Fitting a nanobody to a helix-turn-helix protein

How can a binder grip a surface where greasy side chains, charges and exposed backbone lie side by side? Nonpolar groups favor burial, but polar groups that lose their water need new partners. That is the problem posed by this site on a helix-turn-helix protein from Hyphomicrobiales. All structures and outcomes here are computed predictions, with nothing measured at the bench.

Target sequence: MSKLTAFAKFRPSSGMTLDAVAEIFNVDRKTILRWETGETPLPLKRMGEFERVTGFPPHELRPDLASIFGPPTSRPSKLEKTA

Starting nanobody: EVQLVESGGGLVQPGGSLRLSCAASGRISSVILEAWYRQAPGKGRELVAGILRNGYTTYADSVKGRFTISRDNAKNTLYLQMNSLRPEDTAVYYCVALERVRVGGSGYLYSYRKYWGQGTLVTVSS

Computed backbone of the complex, before any changes:
């Protein structure tokens, strides 16, 4: 749960059923669950669709790839360079 | 920051029709979903119908074919046309907006904020 991406917020916040969300993305219910739990990362080929539906930018949807998608942010690593 | 004002509820006979309206104002450009929820006596709140910013609509199975959600972008008004009403449609209906927001003030993380109207009662009874 703590490694969830922003995608995991969409269905609970929207109140939509698994079936409704699966219909939006034209996948089965199990695929939605795998995306929500992080078992399967959101496919890069569909990133624009995820952004349009959820409103979240790519760096929140695939934080593992944030250096590629999102702005590097004003939180530069110079303050966080302890790791 | 998003204000929602519902109207159009009332008493109607089975088989009748009502149209609910919800006027939205404030920071609506970041709203990604507008929806109608309802809460029947003794039940929890349930999504009745939703419309995404991209135009996709969804409906609860119990209302498909009878209810239609729509939006007038010029008036920032959400509608629910309810036809063929049944006693089981009796509920308080809420207008809901789901806003995508930046959390923490810095704007580097996003989450959702949900706004609720005060509700409008629909009673379907002989």
């Amino acid at each position: 749960m703590s490694k969830l991406t922003a995608f995991a917020k969409f269905r609970p916040s929207s109140g939509m059923t698994l079936d409704a969300v699966a219909e939006i993305f034209n996948v089965d219910r199990k695929t939605i669950l795998r995306w929500e739990t992080g078992e399967t990362p959101l496919p890069l080929k569909r990133m624009g669709e995820f952004e349009r539906v959820t409103g979240f930018p790519p760096h929140e949807l695939r934080p593992d790839l944030a250096s590629i998608f999102g702005p590097p942010t004003s939180r530069p690593s110079k303050l966080e360079k302890t790791a | 920051e998003v204000q929602l004002v519902e109207s159009g509820g009332g008493l109607v006979q089975p088989g009748g029709s009502l149209r609910l309206s919800c006027a939205a104002s404030g920071r609506i450009s970041s709203v990604i979903l507008e929806a109608w929820y309802r809460q029947a006596p003794g039940k929890g709140r349930e999504l009745v119908a939703g419309i995404l910013r991209n135009g996709y609509t969804t409906y609860a199975d119990s209302v498909k074919g009878r209810f239609t959600i729509s939006r007038d972008n010029a008036k920032n008004t959400l509608y629910l046309q309810m036809n063929s009403l049944r006693p089981e449609d009796t509920a308080v209906y809420y207008c809901v907006a789901l806003e995508r927001v930046r959390v923490g003030g810095s704007g580097y993380l996003y989450s959702y904020r949900k706004y609720w109207g005060q509700g409008t009662l629909v009673t379907v009874s002989s």

Numbering is sequential along each chain rather than by an antibody scheme. Mutations are always in the nanobody, whose binding loops are CDR1, CDR2 and CDR3. Each variant is made from, and compared with, the best design so far, called the template.

Problem 1. In CDR3, Leu98 rests on target Ser13 and Ser14, and Tyr108 on target Thr73. What do Leu98→Phe and Tyr108→Thr do?

Solution. Predicted affinity falls sharply, and the template stays. No reliable complex emerges. A rigid ring may fit poorly against the serines, but either mutation could be responsible.

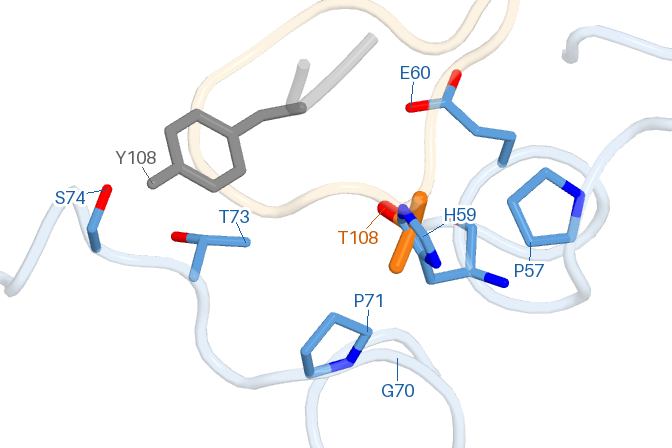
Tyr108→Thr overlaid on the template pose near target Glu60 and Thr73, with the old side chain gray, the new one orange and target residues blue. In every panel, a dashed line is a polar contact in that particular model; the discussion ignores those that don't recur across predictions.

Problem 2. CDR3's Arg100 hydrogen-bonds to the backbone of target Gly55. Tyr112 bonds to that of target Thr54 and lies against target Lys9, Phe10, Ser13 and Phe56. How do Arg100→Leu and Tyr112→Ile fare?

Solution. The variant ranks far worse, with no dependable placement. Neither new side chain can form hydrogen bonds, which probably leaves target backbone groups without partners.

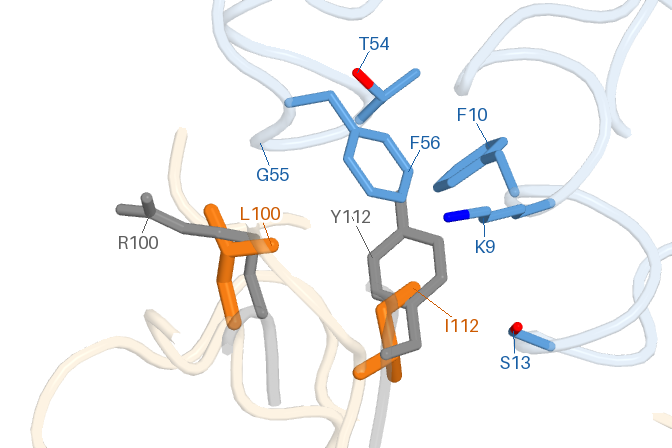
Arg100→Leu and Tyr112→Ile with target Phe10, Thr54, Gly55 and Phe56.

Problem 3. Leu33 in CDR1 touches target Ser14, while Tyr110 in CDR3 covers target Phe56, Pro57 and Glu60. What follows from Leu33→Asn and Tyr110→Ala?

Solution. The pair scores far below the template. Its position is uncertain, but giving up nonpolar surface in two loops at once is a plausible cost.

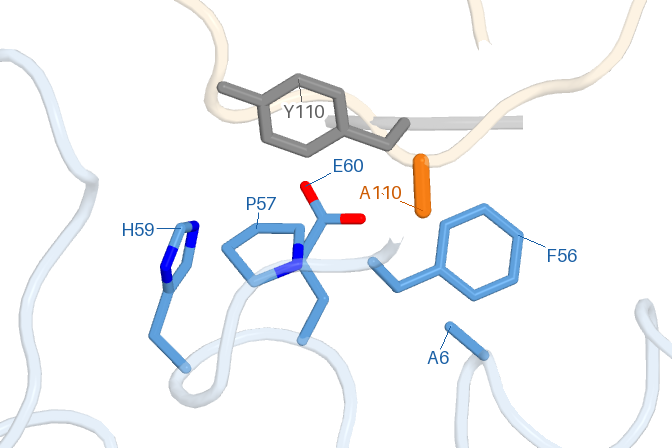
Tyr110→Ala beside target Phe56, Pro57 and Glu60.

Problem 4. CDR2's Leu52 meets target Phe10, Met16 and Ile24, and Tyr112 also touches that phenylalanine. What happens with Leu52→Phe and Tyr112→Met?

Solution. Binding is predicted to be much weaker, with no settled arrangement. Both replacements are hydrophobic, so shape, or the missing tyrosine hydroxyl, may matter more than greasiness.

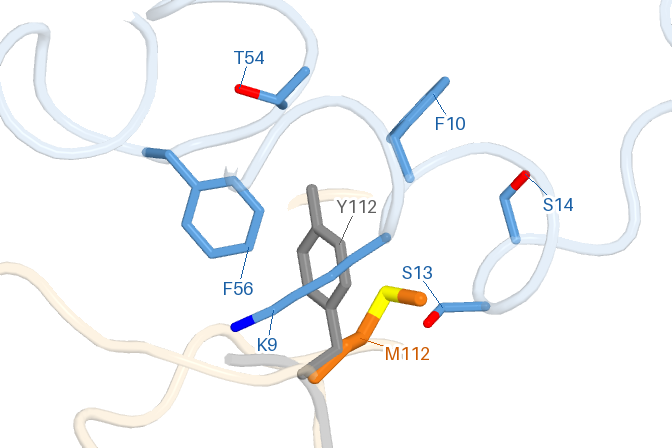
Tyr112→Met on the template pose, among target Lys9, Phe10 and Thr54.

Problem 5. Tyr56 in CDR2 hydrogen-bonds to target Glu23 and leans on target Ile24. Ser111 in CDR3 grazes target Lys9 and Phe56. Where do Tyr56→Arg and Ser111→Arg rank?

Solution. They rank far worse, and their contacts cannot be trusted. Arg56 could in principle pair with the glutamate, but losing the ring or bringing Arg111 near a lysine may outweigh that.

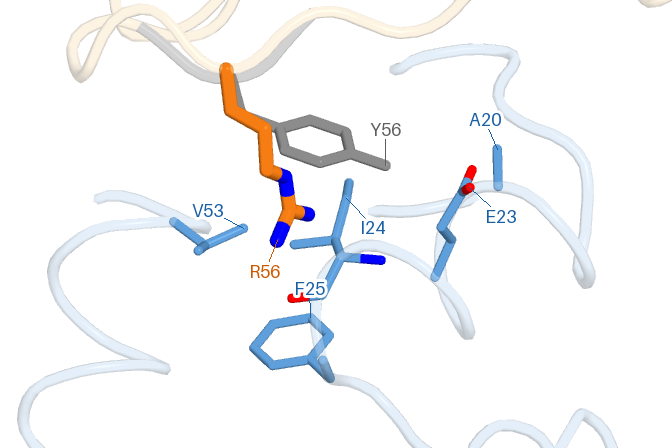
Tyr56→Arg on the template pose, near target Glu23 and Ile24.

Problem 6. In CDR1, Ile32 contacts target Phe10 and Leu33 contacts target Ser14. What is the effect of Ile32→Gln and Leu33→Tyr?

Solution. Predicted affinity rises, and this variant becomes the template. Gln32 hydrogen-bonds to the backbone of target Arg52 and Val53 and lies along target Thr54 and Gly55. Tyr33 bonds to the backbone of target Ser14 and reaches target Met16, while the binder's Leu52 trades that methionine for target Val53. Backbone at helix ends and in loops often has unpaired groups, so supplying partners probably helps, though the credit cannot be divided.

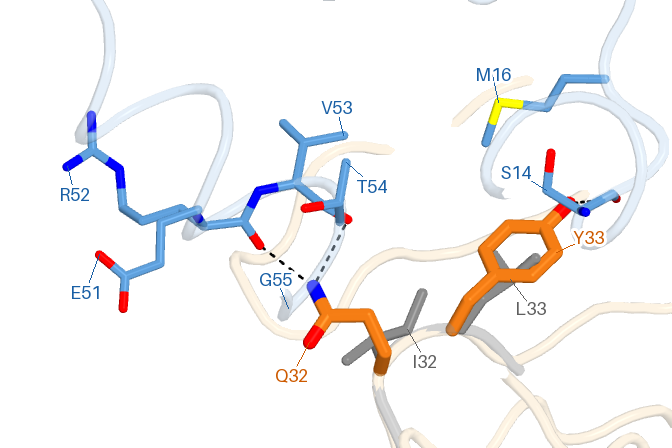
Ile32→Gln and Leu33→Tyr with target Ser14, Met16, Arg52 and Val53.

Problem 7. Leu98 now rests on target Ser13, and Ser111 still brushes target Lys9 and Phe56. How do Leu98→Gly and Ser111→Glu score?

Solution. They score far below the template and yield no credible complex. Glycine removes packing and loosens CDR3, which may cost more than any attraction between glutamate and lysine returns.

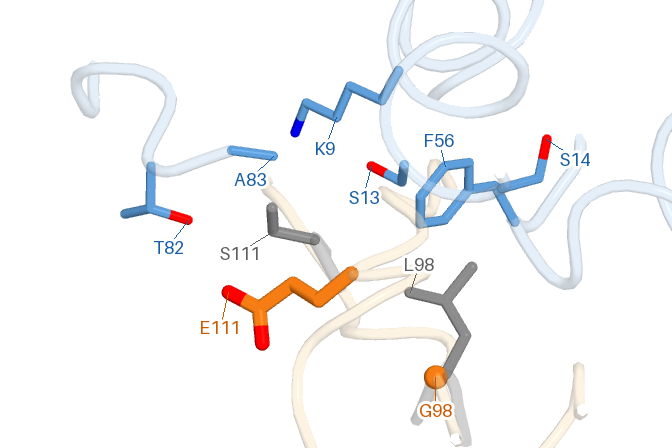
Leu98→Gly and Ser111→Glu on the template pose, near target Lys9 and Ser13.

Problem 8. Leu52 sits against target Phe10 and Val53, and Leu98 against target Ser13. What comes of Leu52→Trp and Leu98→Lys?

Solution. Predicted affinity drops steeply, leaving the geometry unresolved. Tryptophan may overfill the hydrophobic patch, and lysine may bury an unpaired charge.

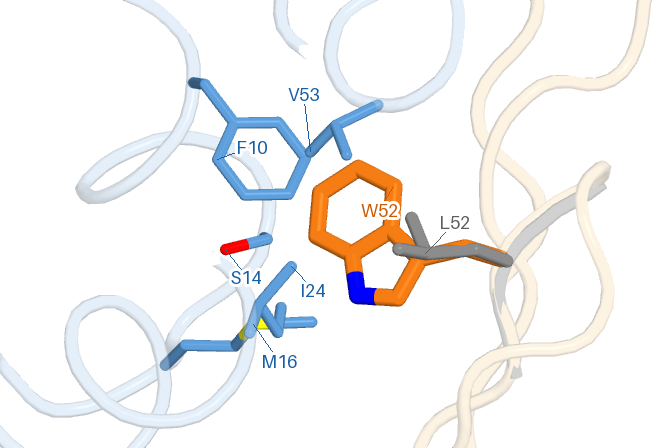
Leu52→Trp on the template pose, facing target Phe10, Met16 and Val53.

Problem 9. Thr58 in CDR2 touches target Met16. Arg100 bonds to the backbone of target Gly55 and contacts target Phe56. What about Thr58→Phe with Arg100→Ser?

Solution. This variant is far inferior by the score and cannot be placed reliably. Phenylalanine could crowd the methionine, while serine may be too short to reach the target.

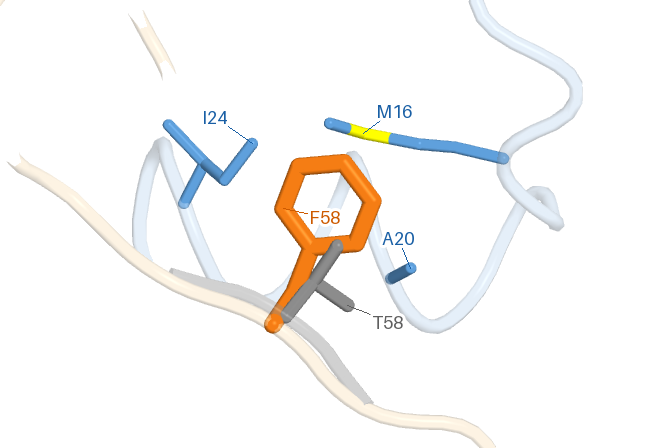
Thr58→Phe on the template pose, by target Met16, Ala20 and Ile24.

Problem 10. Ser111 skims target Lys9 and Phe56, whereas Tyr112 lies firmly against both and bonds to target Thr54. What do Ser111→Trp and Tyr112→Gln bring?

Solution. The nanobody is predicted to bind far more weakly, in no definite orientation. An aromatic ring next door apparently cannot replace the one at 112.

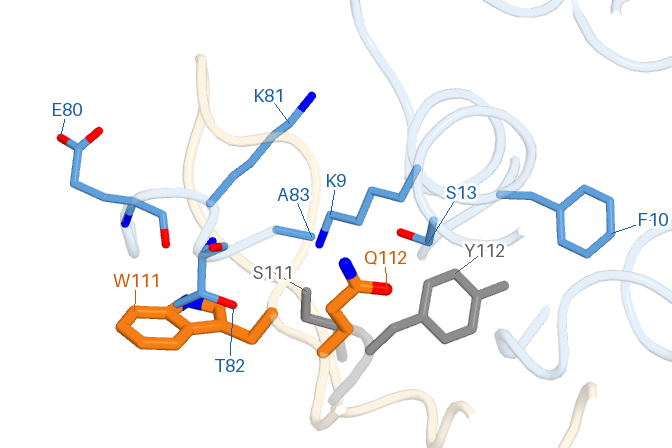
Ser111→Trp and Tyr112→Gln on the template pose, near target Lys9, Phe10 and Ser13.

Problem 11. Tyr33 and CDR3's Lys114 hydrogen-bond to the backbone of target Ser14 and Ser13, respectively. How do Tyr33→Leu and Lys114→Leu compare?

Solution. They rank far worse, without a trustworthy structure. Leucine can make neither bond, so the hold on the serines probably suffers.

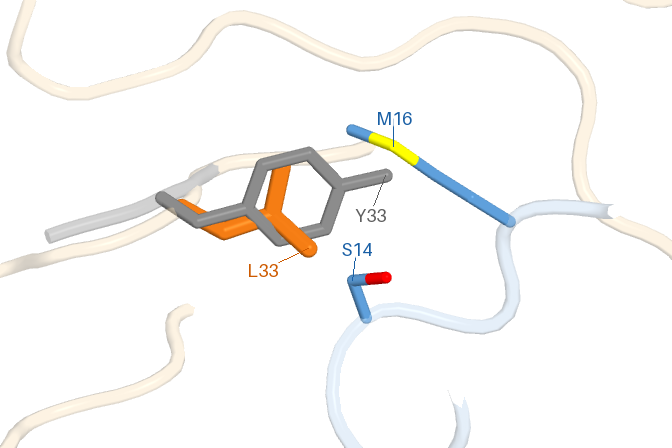
Tyr33→Leu on the template pose, beside target Ser14 and Met16.

Problem 12. In CDR3, the backbones of Leu109 and Tyr110 bond to target Glu60, and the tyrosine covers target Phe56 and Pro57. What results from Leu109→Arg and Tyr110→Val?

Solution. Predicted affinity falls a long way, and no clear binding mode remains. Backbone bonds need no particular side chain, so the cause is unclear, although branched valine might distort the loop.

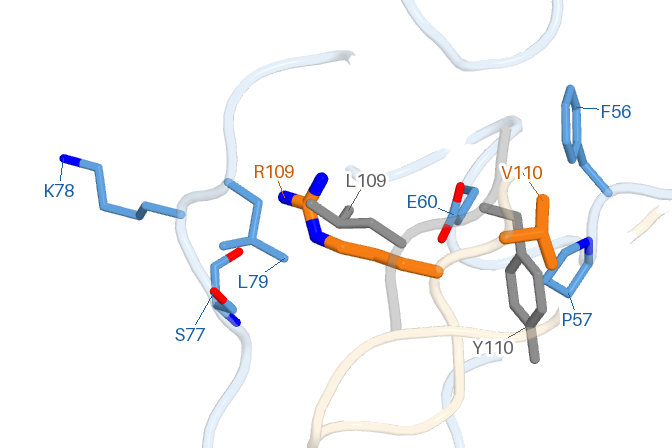
Leu109→Arg and Tyr110→Val on the template pose, near target Phe56, Pro57 and Glu60.

Problem 13. Asn54 in CDR2 only just reaches target Arg52, and Arg100 still engages target Gly55 and Phe56. How do Asn54→Ile and Arg100→Asn fare?

Solution. The variant scores above the template and replaces it. Ile54 nestles against target Arg52 and Val53, while Asn100 keeps the backbone bond to target Gly55. The binder's Leu52 returns from target Val53 to target Met16, and its Leu98 regains target Ser14. The pair plausibly adds nonpolar contact while preserving a polar partner for the backbone.

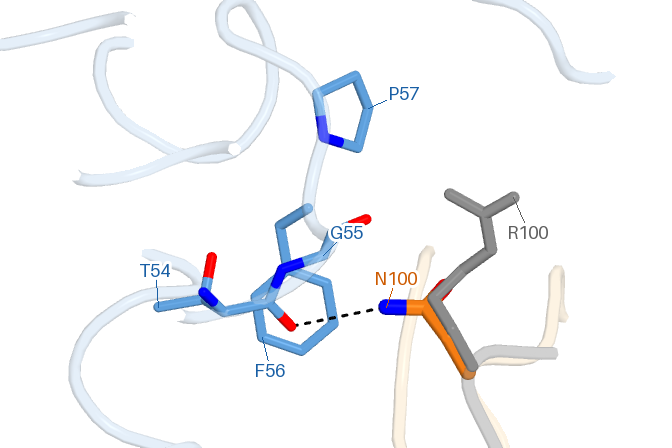
Arg100→Asn with target Thr54, Gly55 and Phe56.

Problem 14. Tyr108 now lightly contacts target His59 and Glu60. Tyr110 covers target Phe56, Pro57 and Glu60, and its backbone bonds to target Lys9. What do Tyr108→Arg and Tyr110→Asp do?

Solution. Binding is predicted to be tighter, and both mutations enter the template. Arg108 forms a salt bridge with target Glu60. Asp110 keeps the backbone bond but gives up the ring's packing and sits close to that same negative glutamate. Leu109 gains contact with target Pro57 and Ser111 bonds to target Lys9, while Asn100 loses its bond to target Gly55. The salt bridge and neighboring gains seem to outweigh the costs, so aspartate itself need not be favorable.

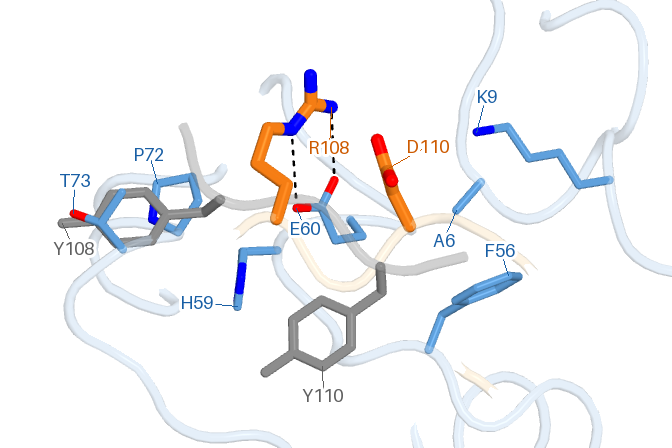
Tyr108→Arg and Tyr110→Asp with target Lys9, His59 and Glu60.

Problem 15. Gln32 bonds to the backbone of target Arg52 and Val53, and Tyr112 to that of target Thr54. What follows from Gln32→Leu and Tyr112→Ser?

Solution. The result is far inferior by the score, with no convincing placement. Leucine lacks the amide and serine the ring and reach, so the bonds to this helix end are probably lost.

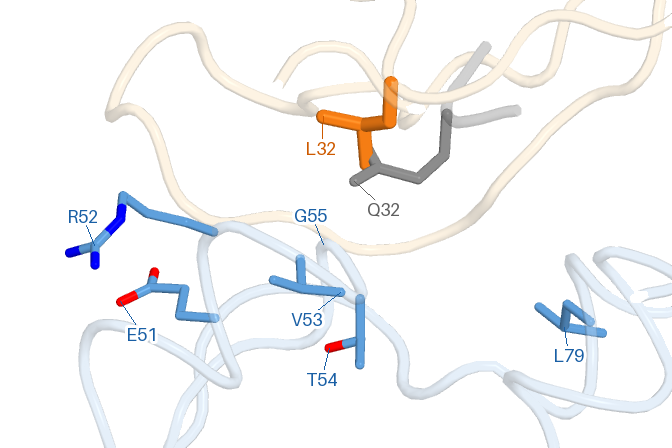
Gln32→Leu beside target Arg52, Val53 and Thr54.

Problem 16. Ser29 in CDR1 has no steady target contact, while Gln32 holds the backbone of target Arg52 and Val53. Where do Ser29→Gln and Gln32→Arg rank?

Solution. They rank far worse, and the complex is poorly defined. Suspicion falls on position 32, where arginine can donate hydrogen bonds but is longer and charged. The change at 29 is not excluded.

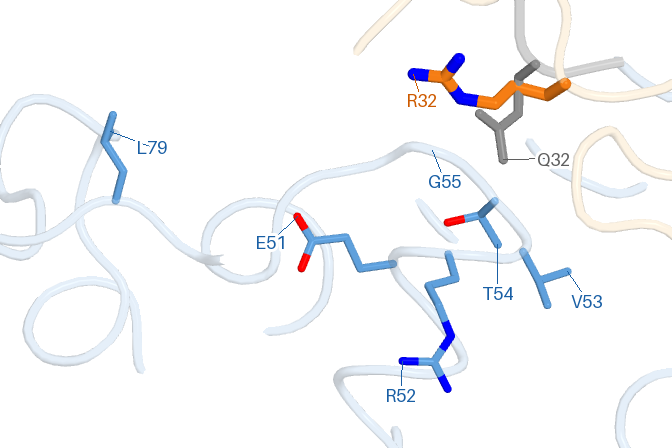
Gln32→Arg near target Glu51, Arg52 and Val53.

Problem 17. Ser111 hydrogen-bonds to target Lys9, and Lys114 to the backbone of target Ser13. What happens with Ser111→Trp and Lys114→Tyr?

Solution. Much weaker binding is predicted, and new contacts cannot be assigned. The bulky rings may disrupt both polar links.

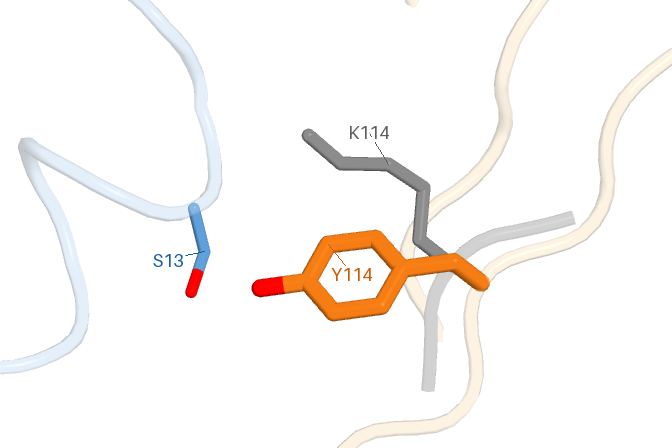
Lys114→Tyr on the template pose, next to target Ser13.

Problem 18. Tyr33 spans target Ser14 and Met16, and Tyr112 lies among target Lys9, Phe10, Ser13 and Phe56. How do Tyr33→Leu and Tyr112→Trp score?

Solution. They score far below the template, with no secure fit. Both hydroxyls that could bond to target backbone are gone. Since the starting design accommodates Leu33, a poor fit of tryptophan at 112 is a reasonable suspicion.

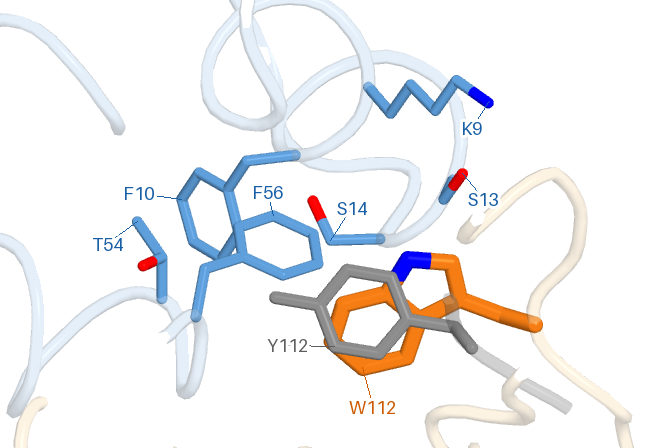
Tyr112→Trp among target Lys9, Phe10, Thr54 and Phe56.

Problem 19. Gln32 bonds to the backbone of target Arg52 and Val53, and Asp110 lies against target Glu60. What is the effect of Gln32→Thr and Asp110→Tyr?

Solution. Predicted affinity falls, plainly though not drastically, and the template stays. Thr32 merely brushes target Thr54 and Gly55, apparently too short for glutamine's bonds. Tyr110 again covers target Phe56 and Pro57, and Asn100 recovers its bond to target Gly55. However, Arg108 loses its salt bridge and Leu109 its contact with target Pro57. The restored ring seems not to repay these losses.

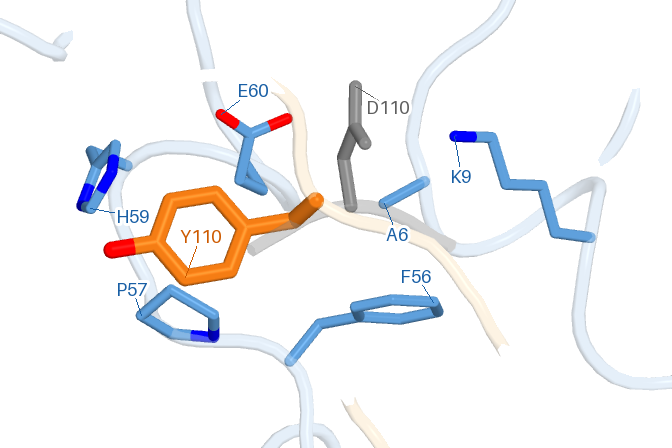
Asp110→Tyr with target Phe56, Pro57, His59 and Glu60.

The best design is the variant from Problem 14, carrying Ile32→Gln, Leu33→Tyr, Asn54→Ile, Arg100→Asn, Tyr108→Arg and Tyr110→Asp. It ranks far better than the start, and its interface is predicted with confidence.

Final sequence: EVQLVESGGGLVQPGGSLRLSCAASGRISSVQYEAWYRQAPGKGRELVAGILRIGYTTYADSVKGRFTISRDNAKNTLYLQMNSLRPEDTAVYYCVALENVRVGGSGRLDSYRKYWGQGTLVTVSS

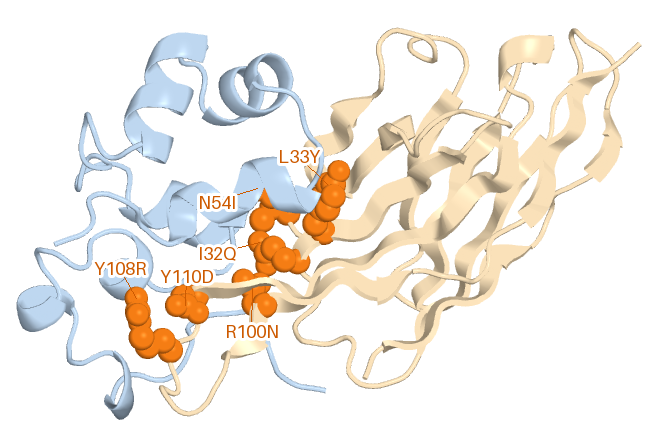
The final complex, with the target pale blue, the binder pale orange and side chains that differ from the start as orange spheres.

What does this target want? The predictions favor polar side chains that reach its backbone: Gln32 for target Arg52 and Val53, Tyr33 and framework Tyr37 for target Ser14, Lys114 for target Ser13, and Asn100 and Tyr112 for target Thr54. Tyr112 also supplies broad aromatic packing, and every variant replacing it ranks far worse.

Around these bonds, the predictions favor moderately sized side chains: Leu52 on target Phe10 and Met16, Ile54 on target Arg52 and Val53, Thr58 on target Met16, and Leu98 on the target's two serines. Tyr56 adds a ring against target Ile24. In CDR3 they also favor a positive Arg108 facing target Glu60, in combination with Asp110, and a small polar Ser111 beside target Lys9.

The predictions disfavor aromatic bulk at binder positions 52, 58, 98 and 111, purely hydrophobic replacements for the backbone partners, and substitutes of a different reach at 32. Because every variant changes two residues, these preferences are inferences from pairs.